Nanobody design against an Aurantimonadaceae solute-binding protein

The target was an extracellular solute-binding protein of family 5 from Aurantimonadaceae, possibly a single domain of it.

Target sequence: MVLATVALAGCRTDAAPLAVPVGPAPNAAEVRYIRDTGAAIYRRQGFERTRGFVFAEPGRGFAVCLRAPLRDGRLDHTLLILQRRIEGAVSQVEDDATILRAAADVGPCRNRSDWVPA

Starting nanobody, numbered sequentially: EVQLVESGGGLVRAGGSLRLSCAASLRDPNIVIGLMGWFRQDPGKEREFVAAIRMIGGSTSYPDSVKGRFTISKDNARNAVYLQMNNLKPEDTAVYYCAVKDLTSREPGRYPYWGQGTQVTVSS

Modelled complex:
Amino acid sequence: MVLATVALAGCRTDAAPLAVPVGPAPNAAEVRYIRDTGAAIYRRQGFERTRGFVFAEPGRGFAVCLRAPLRDGRLDHTLLILQRRIEGAVSQVEDDATILRAAADVGPCRNRSDWVPA
Amino acid sequence: EVQLVESGGGLVRAGGSLRLSCAASLRDPNIVIGLMGWFRQDPGKEREFVAAIRMIGGSTSYPDSVKGRFTISKDNARNAVYLQMNNLKPEDTAVYYCAVKDLTSREPGRYPYWGQGTQVTVSS
């Protein structure tokens, strides 16, 4: 009688939903800023961004990844970190965007499946 | 490593105009300038924000004290910004500093690069 309850616990691990938590994502103003910033970095259009923030914590920032193909077929990655959310006009005194491009810094951008056109 | 050269300061009567210029020299081609701006400072006082422009997208910001009188503009090809100052008042007298923030800075809210300053004096 009691053993039947234990068997149901095993089914829960198999039935775990594929519901990816809807984490925070860039709003329309942030998407425009990310696109314009990526165009300045890569000096062209046609690069990709992650759909949502790859991390989003007030002390750490609100980051997306960018990627673009290099001439040799490799993908270049950029971690773009907003230190605060953009809720309208971007403050020029408090512009807190940072880009990181070194291999040691772009770990959050590797092996992702959530790329969208920037 | 960004070097800034300011010019255009001087003496002008109240009601007059001046145009300040600031050009950034980049030695590292991987530096992307995100924000350029102007600050001013009287001796013994805190530095006051005057104007800024995003080099990407071109949006501008001004405090109320200069809004409508001062206009910042940019030239991305020269990595330069200009401050057109109209209807100058004696209280605009200060040393004006150009400042730049590149996008690789890890210290948000701070401008890591500053010019030497240029004196603006507005006489009655």
């Amino acid at each position: 009688m009691v053993l039947a309850t234990v068997a149901l616990a095993g089914c829960r691990t198999d039935a775990a939903p594929l519901a990816v938590p809807v984490g925070p994502a860039p709003n329309a103003a942030e998407v425009r800023y990310i696109r314009d910033t990526g165009a300045a970095i890569y000096r062209r259009q046609g690069f990709e961004r992650t759909r949502g923030f790859v991390f989003a914590e007030p002390g750490r920032g609100f980051a997306v990844c960018l990627r673009a193909p290099l001439r040799d077929g490799r993908l270049d990655h950029t971690l773009l970190i907003l230190q605060r959310r953009i809720e309208g006009a971007v403050s020029q005194v408090e512009d807190d965007a940072t880009i990181l491009r070194a291999a040691a810094d772009v770990g959050p951008c590797r092996n992702r499946s959530d790329w969208v056109p920037a | 490593e960004v070097q800034l050269v300011e010019s255009g300061g001087g003496l002008v009567r109240a009601g007059g105009s001046l145009r300040l210029s600031c050009a950034a020299s980049l030695r590292d081609p991987n530096i992307v300038i995100g924000l350029m701006g102007w600050f001013r400072q009287d001796p013994g006082k805190e530095r006051e924000f005057v104007a800024a422009i995003r080099m990407i997208g071109g949006s501008t910001s001004y405090p109320d004290s200069v809004k409508g009188r001062f206009t910042i503009s940019k030239d991305n090809a020269r990595n330069a910004v200009y401050l057109q100052m109209n209807n100058l008042k004696p209280e605009d007298t200060a040393v004006y500093y150009c400042a730049v923030k590149d996008l690789t800075s890890r210290e948000p809210g701070r401008y890591p690069y500053w010019g030497q300053g240029t004196q603006v004096t507005v006489s009655s």

All structures and outcomes described here were computed, and none rests on a binding measurement.

The first variant, K101R in the binder's CDR3, was a better predicted binder than the start and became the parent for further edits. Lys101 had formed a salt bridge with target Asp96, whereas arginine hydrogen-bonded to the backbone of target Ala97. Its longer reach and extra hydrogen-bond donors may have outweighed the loss of a contact between binder Ala52 and target Gln92.

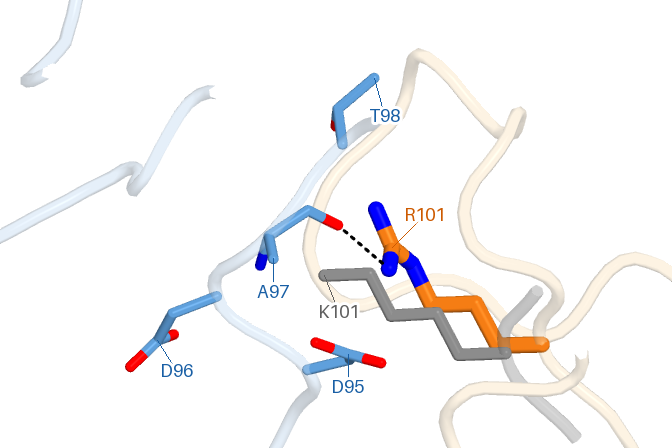
K101R near target Asp96 and Ala97, with the old side chain gray, the new one orange and target residues blue. Here and below, any dashes link polar atoms that lie close in one sampled model; only those that persist from model to model count as bonds in the text.

R54L in CDR2 made the modelled interaction much weaker and was dropped. Arg54 had lain against target Val90 and formed a salt bridge with Asp95. The variant could not be placed reliably, but leucine plausibly left that carboxylate without a polar partner.

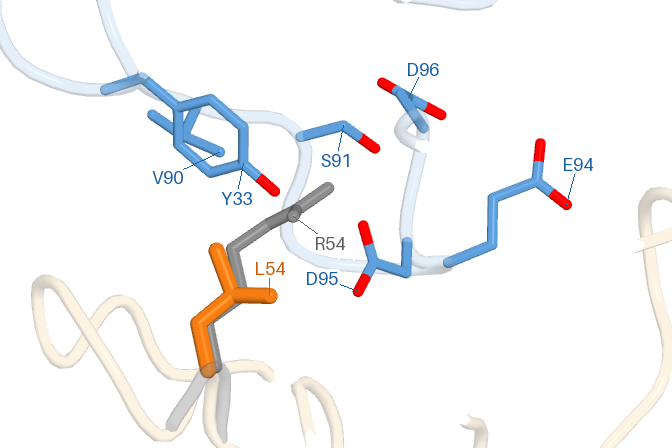
R54L laid onto the parent's pose, near target Val90 and Asp95.

G109P in CDR3 was predicted to destabilize the complex and was not kept. Gly109 had only grazed target Glu94, and the variant's pose was uncertain, so contacts did not explain the loss. Proline may have restricted a loop shape that glycine allowed.

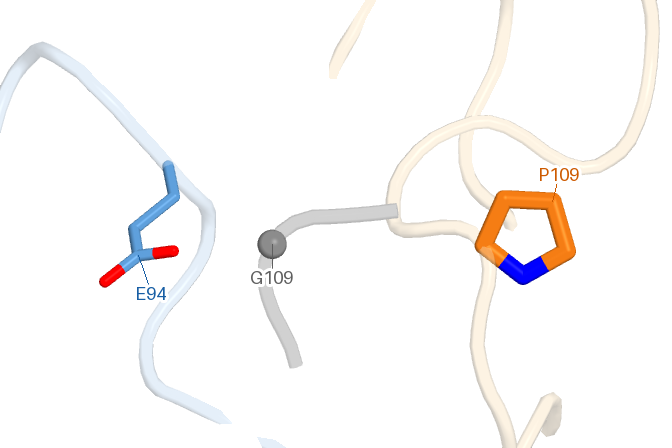
G109P laid onto the parent's pose, beside target Glu94.

Pairing G34K in CDR1 with L103F in CDR3 gave a poorer predicted binder, and the parent stood. Gly34 had scarcely reached target Asp95, while Leu103 had rested on Ala97 and Ile99, sharing a backbone hydrogen bond with the latter. No dependable pose emerged, and either larger side chain could have crowded the interface.

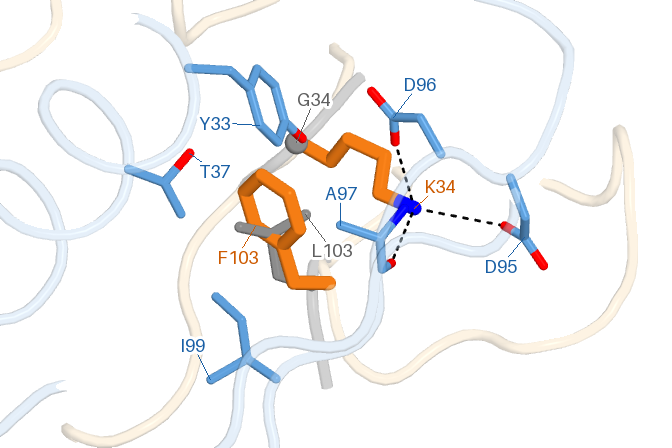
G34K and L103F with target Asp95, Ala97 and Ile99.

With L35P in CDR1 and R54N in CDR2, the modelled interaction became much stronger, and both edits were carried forward. Pro35 kept leucine's contact with target Asp95 and added Gln92. Asn54 replaced the salt bridge to Asp95 with a hydrogen bond, which leucine's side chain could not have offered. Proline may also have steadied its loop, but the two contributions could not be separated.

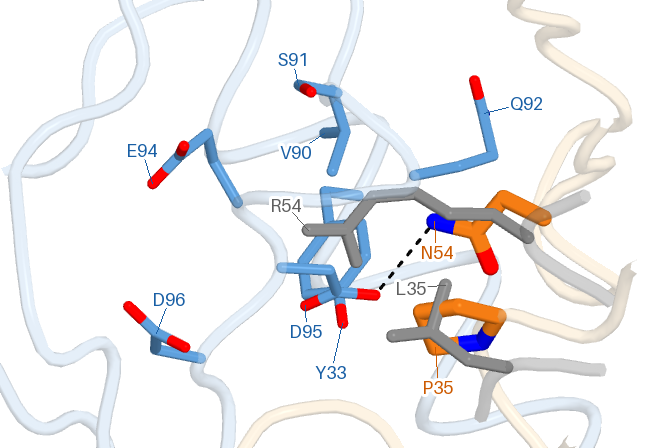
L35P and R54N with target Val90, Gln92 and Asp95.

I56S in CDR2 was a far poorer predicted binder and was set aside. Ile56 had sat against Tyr33, Asp36 and Thr37 on a target helix. Although the variant lacked a reliable pose, serine was probably too small and polar to cover that surface.

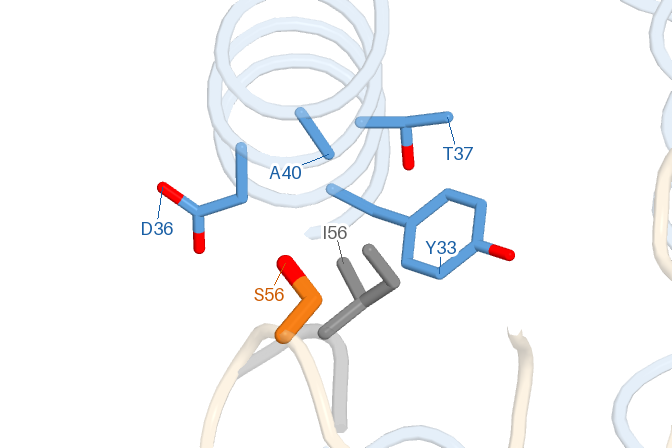
I56S laid onto the parent's pose, by target Tyr33, Asp36 and Thr37.

I56M, at the same position, was predicted to destabilize the complex greatly, so isoleucine stayed. No convincing arrangement against the target helix was found. Methionine is hydrophobic but long and flexible, which suggested that isoleucine's compact, branched shape mattered too.

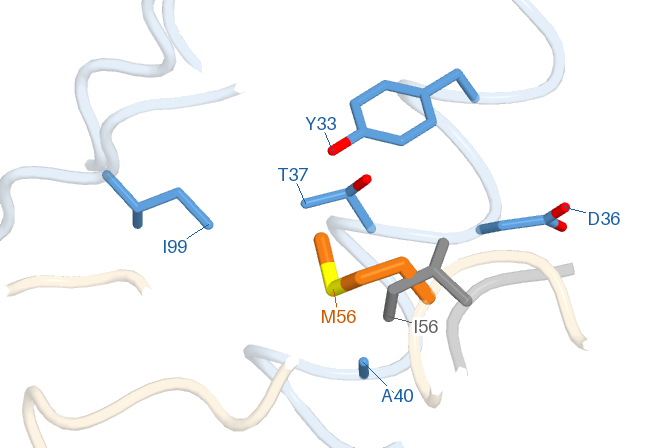
I56M with target Tyr33, Asp36, Thr37 and Ala40.

N30S in CDR1 together with L103I in CDR3 left the modelled interaction much weaker, and neither was retained. Asn30 had only brushed the target's Arg101, whereas Leu103 had held to the target strand at Ala97 and Ile99. Branching nearer the backbone may have disturbed that pairing, though without a trustworthy pose or separate edits the cause stayed open.

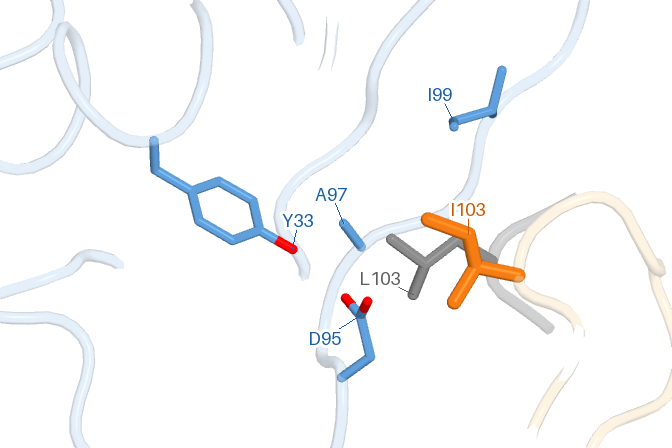
L103I with target Ala97 and Ile99.

R110H in CDR3 was predicted to stabilize the complex and joined the parent. Arg110 had made no lasting contact, but histidine settled against target Gln92, Val93, Asp95 and Asp96, hydrogen-bonding to the backbones of Gln92 and Asp95. Binder Asn54 and Ser61 also gained hydrogen bonds to Gln92, while Ile56 lost target Tyr33. The compact ring apparently suited this target loop better than a long, charged chain.

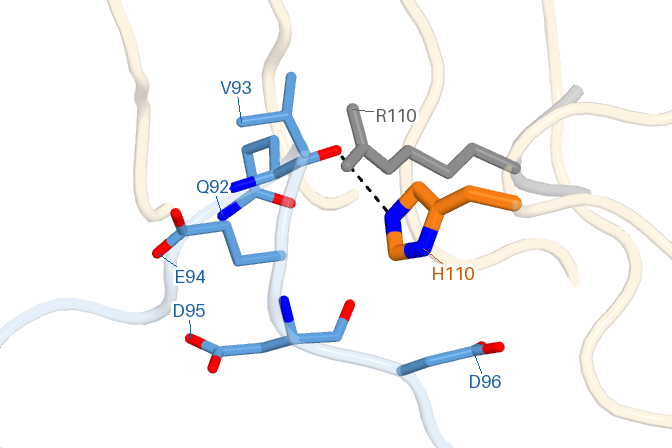
R110H with the target stretch from Gln92 to Asp96.

The variant carrying P29Y in CDR1 and N54H in CDR2 was a much poorer predicted binder and was discarded. Position 29 kept its backbone hydrogen bond to target Arg43. Asn54 had bonded to target Gln92, but in a shifted pose His54 met Asp36 and hydrogen-bonded to Thr37. Binder Pro108 gained target Gln83, while Leu103 and Thr104 lost their packing on the target strand. The larger ring may have favored this shift, although an effect of Tyr29 could not be excluded.

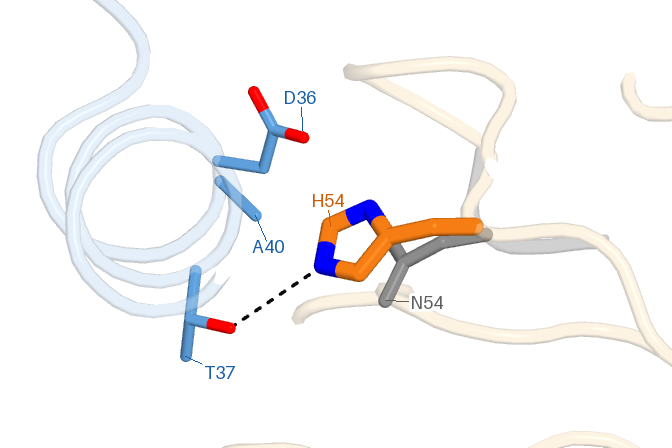
N54H with the parent laid onto the new pose, near target Asp36, Thr37 and Ala40.

After I56H in CDR2, the modelled interaction was far weaker, and the parent remained. Ile56 had covered target Asp36, Thr37 and Ala40, while the histidine variant had no clear placement. A flat, polar ring presumably fitted this patch poorly, again pointing to a need for both shape and hydrophobicity.

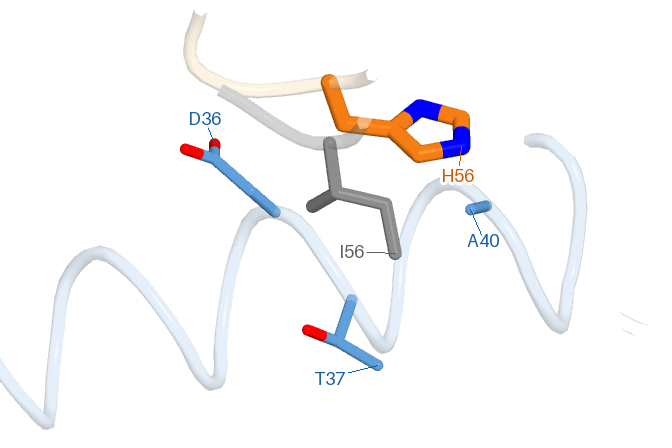
I56H laid onto the parent's pose, by target Asp36, Thr37 and Ala40.

R106P in CDR3 was predicted to destabilize the complex severely and went no further. Arg106 had leaned on target Leu100 and formed a salt bridge with target Asp105, and proline did neither. Binder Asn54 and His110 also lost hydrogen bonds to target Gln92. New contacts elsewhere, including binder Pro108 with target Gln83, apparently did not compensate.

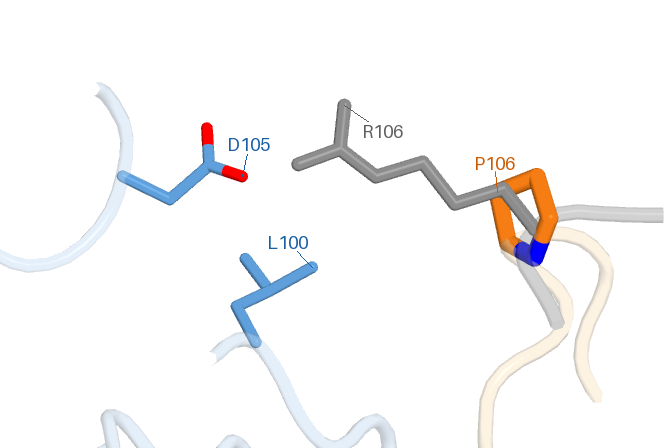
R106P with target Leu100 and Asp105.

P112D in CDR3 produced a better predicted binder, which became the parent. Neither residue touched the target steadily, so the benefit was probably indirect, perhaps through a freer loop backbone. Binder Pro35 gained target Val93, framework Phe49 moved from Val93 to Gln92, and Ala52 lost Gln92. Binder Asn54 traded its backbone bond with Gln92 for a hydrogen bond to the backbone of target Val90.

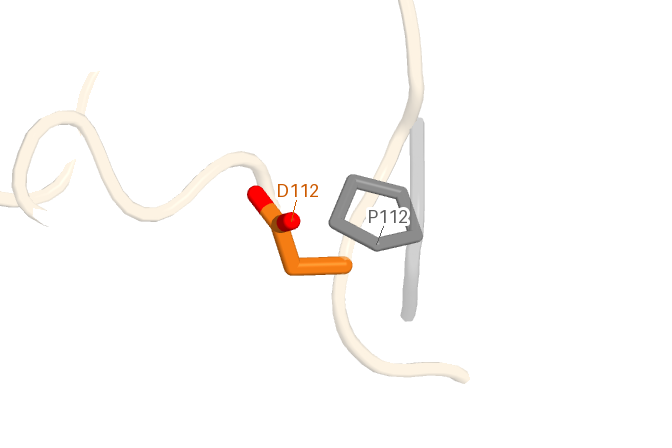
P112D, with no target residue close enough to be drawn.

Combining G57W in CDR2 with R106K in CDR3 weakened the modelled interaction, and both were left behind. Gly57 had hardly met target Asp36, whereas tryptophan spread over Ala29, Arg32, Tyr33, Ala89 and Val90. Lys106 preserved the contacts with target Leu100 and Asp105. The contacts did not clearly explain the loss or assign it to either edit, but a wider footprint was evidently not enough.

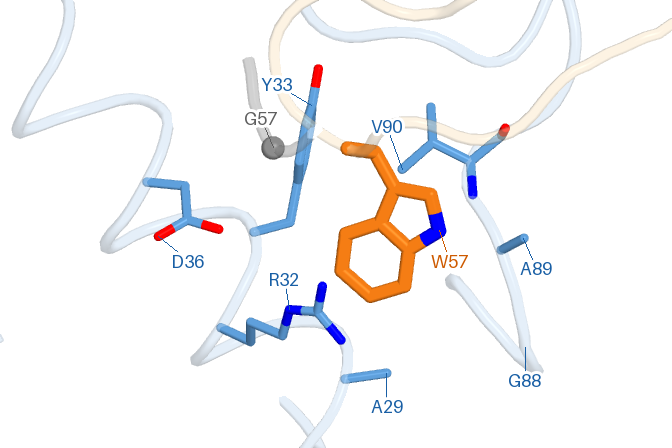
G57W with target Ala29, Arg32, Tyr33, Ala89 and Val90.

H110G in CDR3 was a poorer predicted binder, so histidine was kept. In this parent His110 only skimmed target Val93, and glycine made no persistent contact. Among several rearrangements, binder Arg101 lost Val93 and Ser59 lost its packing on target Ser91. Histidine may have helped to organize the loop even when it touched little.

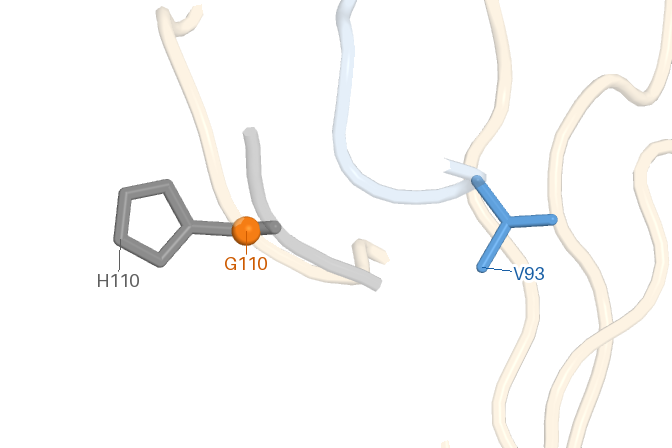
H110G beside target Val93.

P35T in CDR1 with L103D in CDR3 was predicted to destabilize the complex greatly and was rejected. Pro35 had nestled among target Ser91, Gln92, Val93 and Asp96, while Leu103 had touched Asp96 and bonded through its backbone to Ile99. The variant's pose was unresolved. Repulsion between the new aspartate and Asp96, loss of proline's fit, or both could have been responsible.

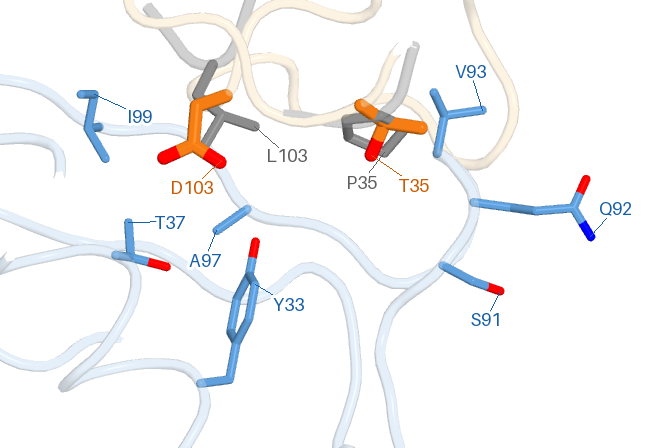
P35T and L103D laid onto the parent's pose, near target Gln92, Val93 and Ile99.

The best design overall was the P112D variant, which also carried L35P, R54N, K101R and R110H. It was a far better predicted binder than the start, with a confidently modelled interface.

Final sequence: EVQLVESGGGLVRAGGSLRLSCAASLRDPNIVIGPMGWFRQDPGKEREFVAAINMIGGSTSYPDSVKGRFTISKDNARNAVYLQMNNLKPEDTAVYYCAVRDLTSREPGHYDYWGQGTQVTVSS

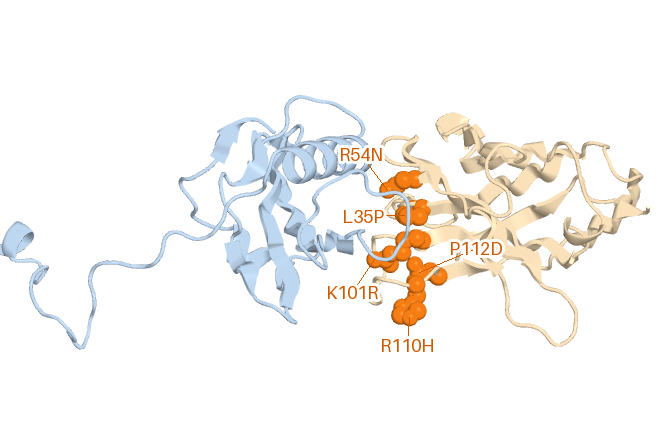
The whole final complex, with the target pale blue, the binder pale orange and side chains that differ from the start as orange spheres.

The predictions favored a binder that gripped the target's Val90 to Asp96 loop, the following strand and the neighboring helix. At the loop they preferred proline at binder position 35 with a small, polar asparagine at 54, a benefit seen as a pair, supported by Phe49, Ser59, Ser61 and Tyr111. Along the strand they favored arginine at 101, reaching target Asp96, Ala97 and Thr98, and leucine at 103, with its backbone paired to Ile99. A long, positive side chain at 106 suited target Leu100 and Asp105, and the helix was best covered by isoleucine at 56. Histidine at 110 and aspartate at 112 helped despite little final contact, possibly by shaping CDR3.

The predictions argued against leucine at 54, against serine, methionine or histidine at 56, against proline at 106 or 109, and against glycine at 110. Histidine at 54, tryptophan at 57 and each replacement of Leu103 also appeared in poorer predicted binders, though always alongside a second edit, so those warnings were less certain.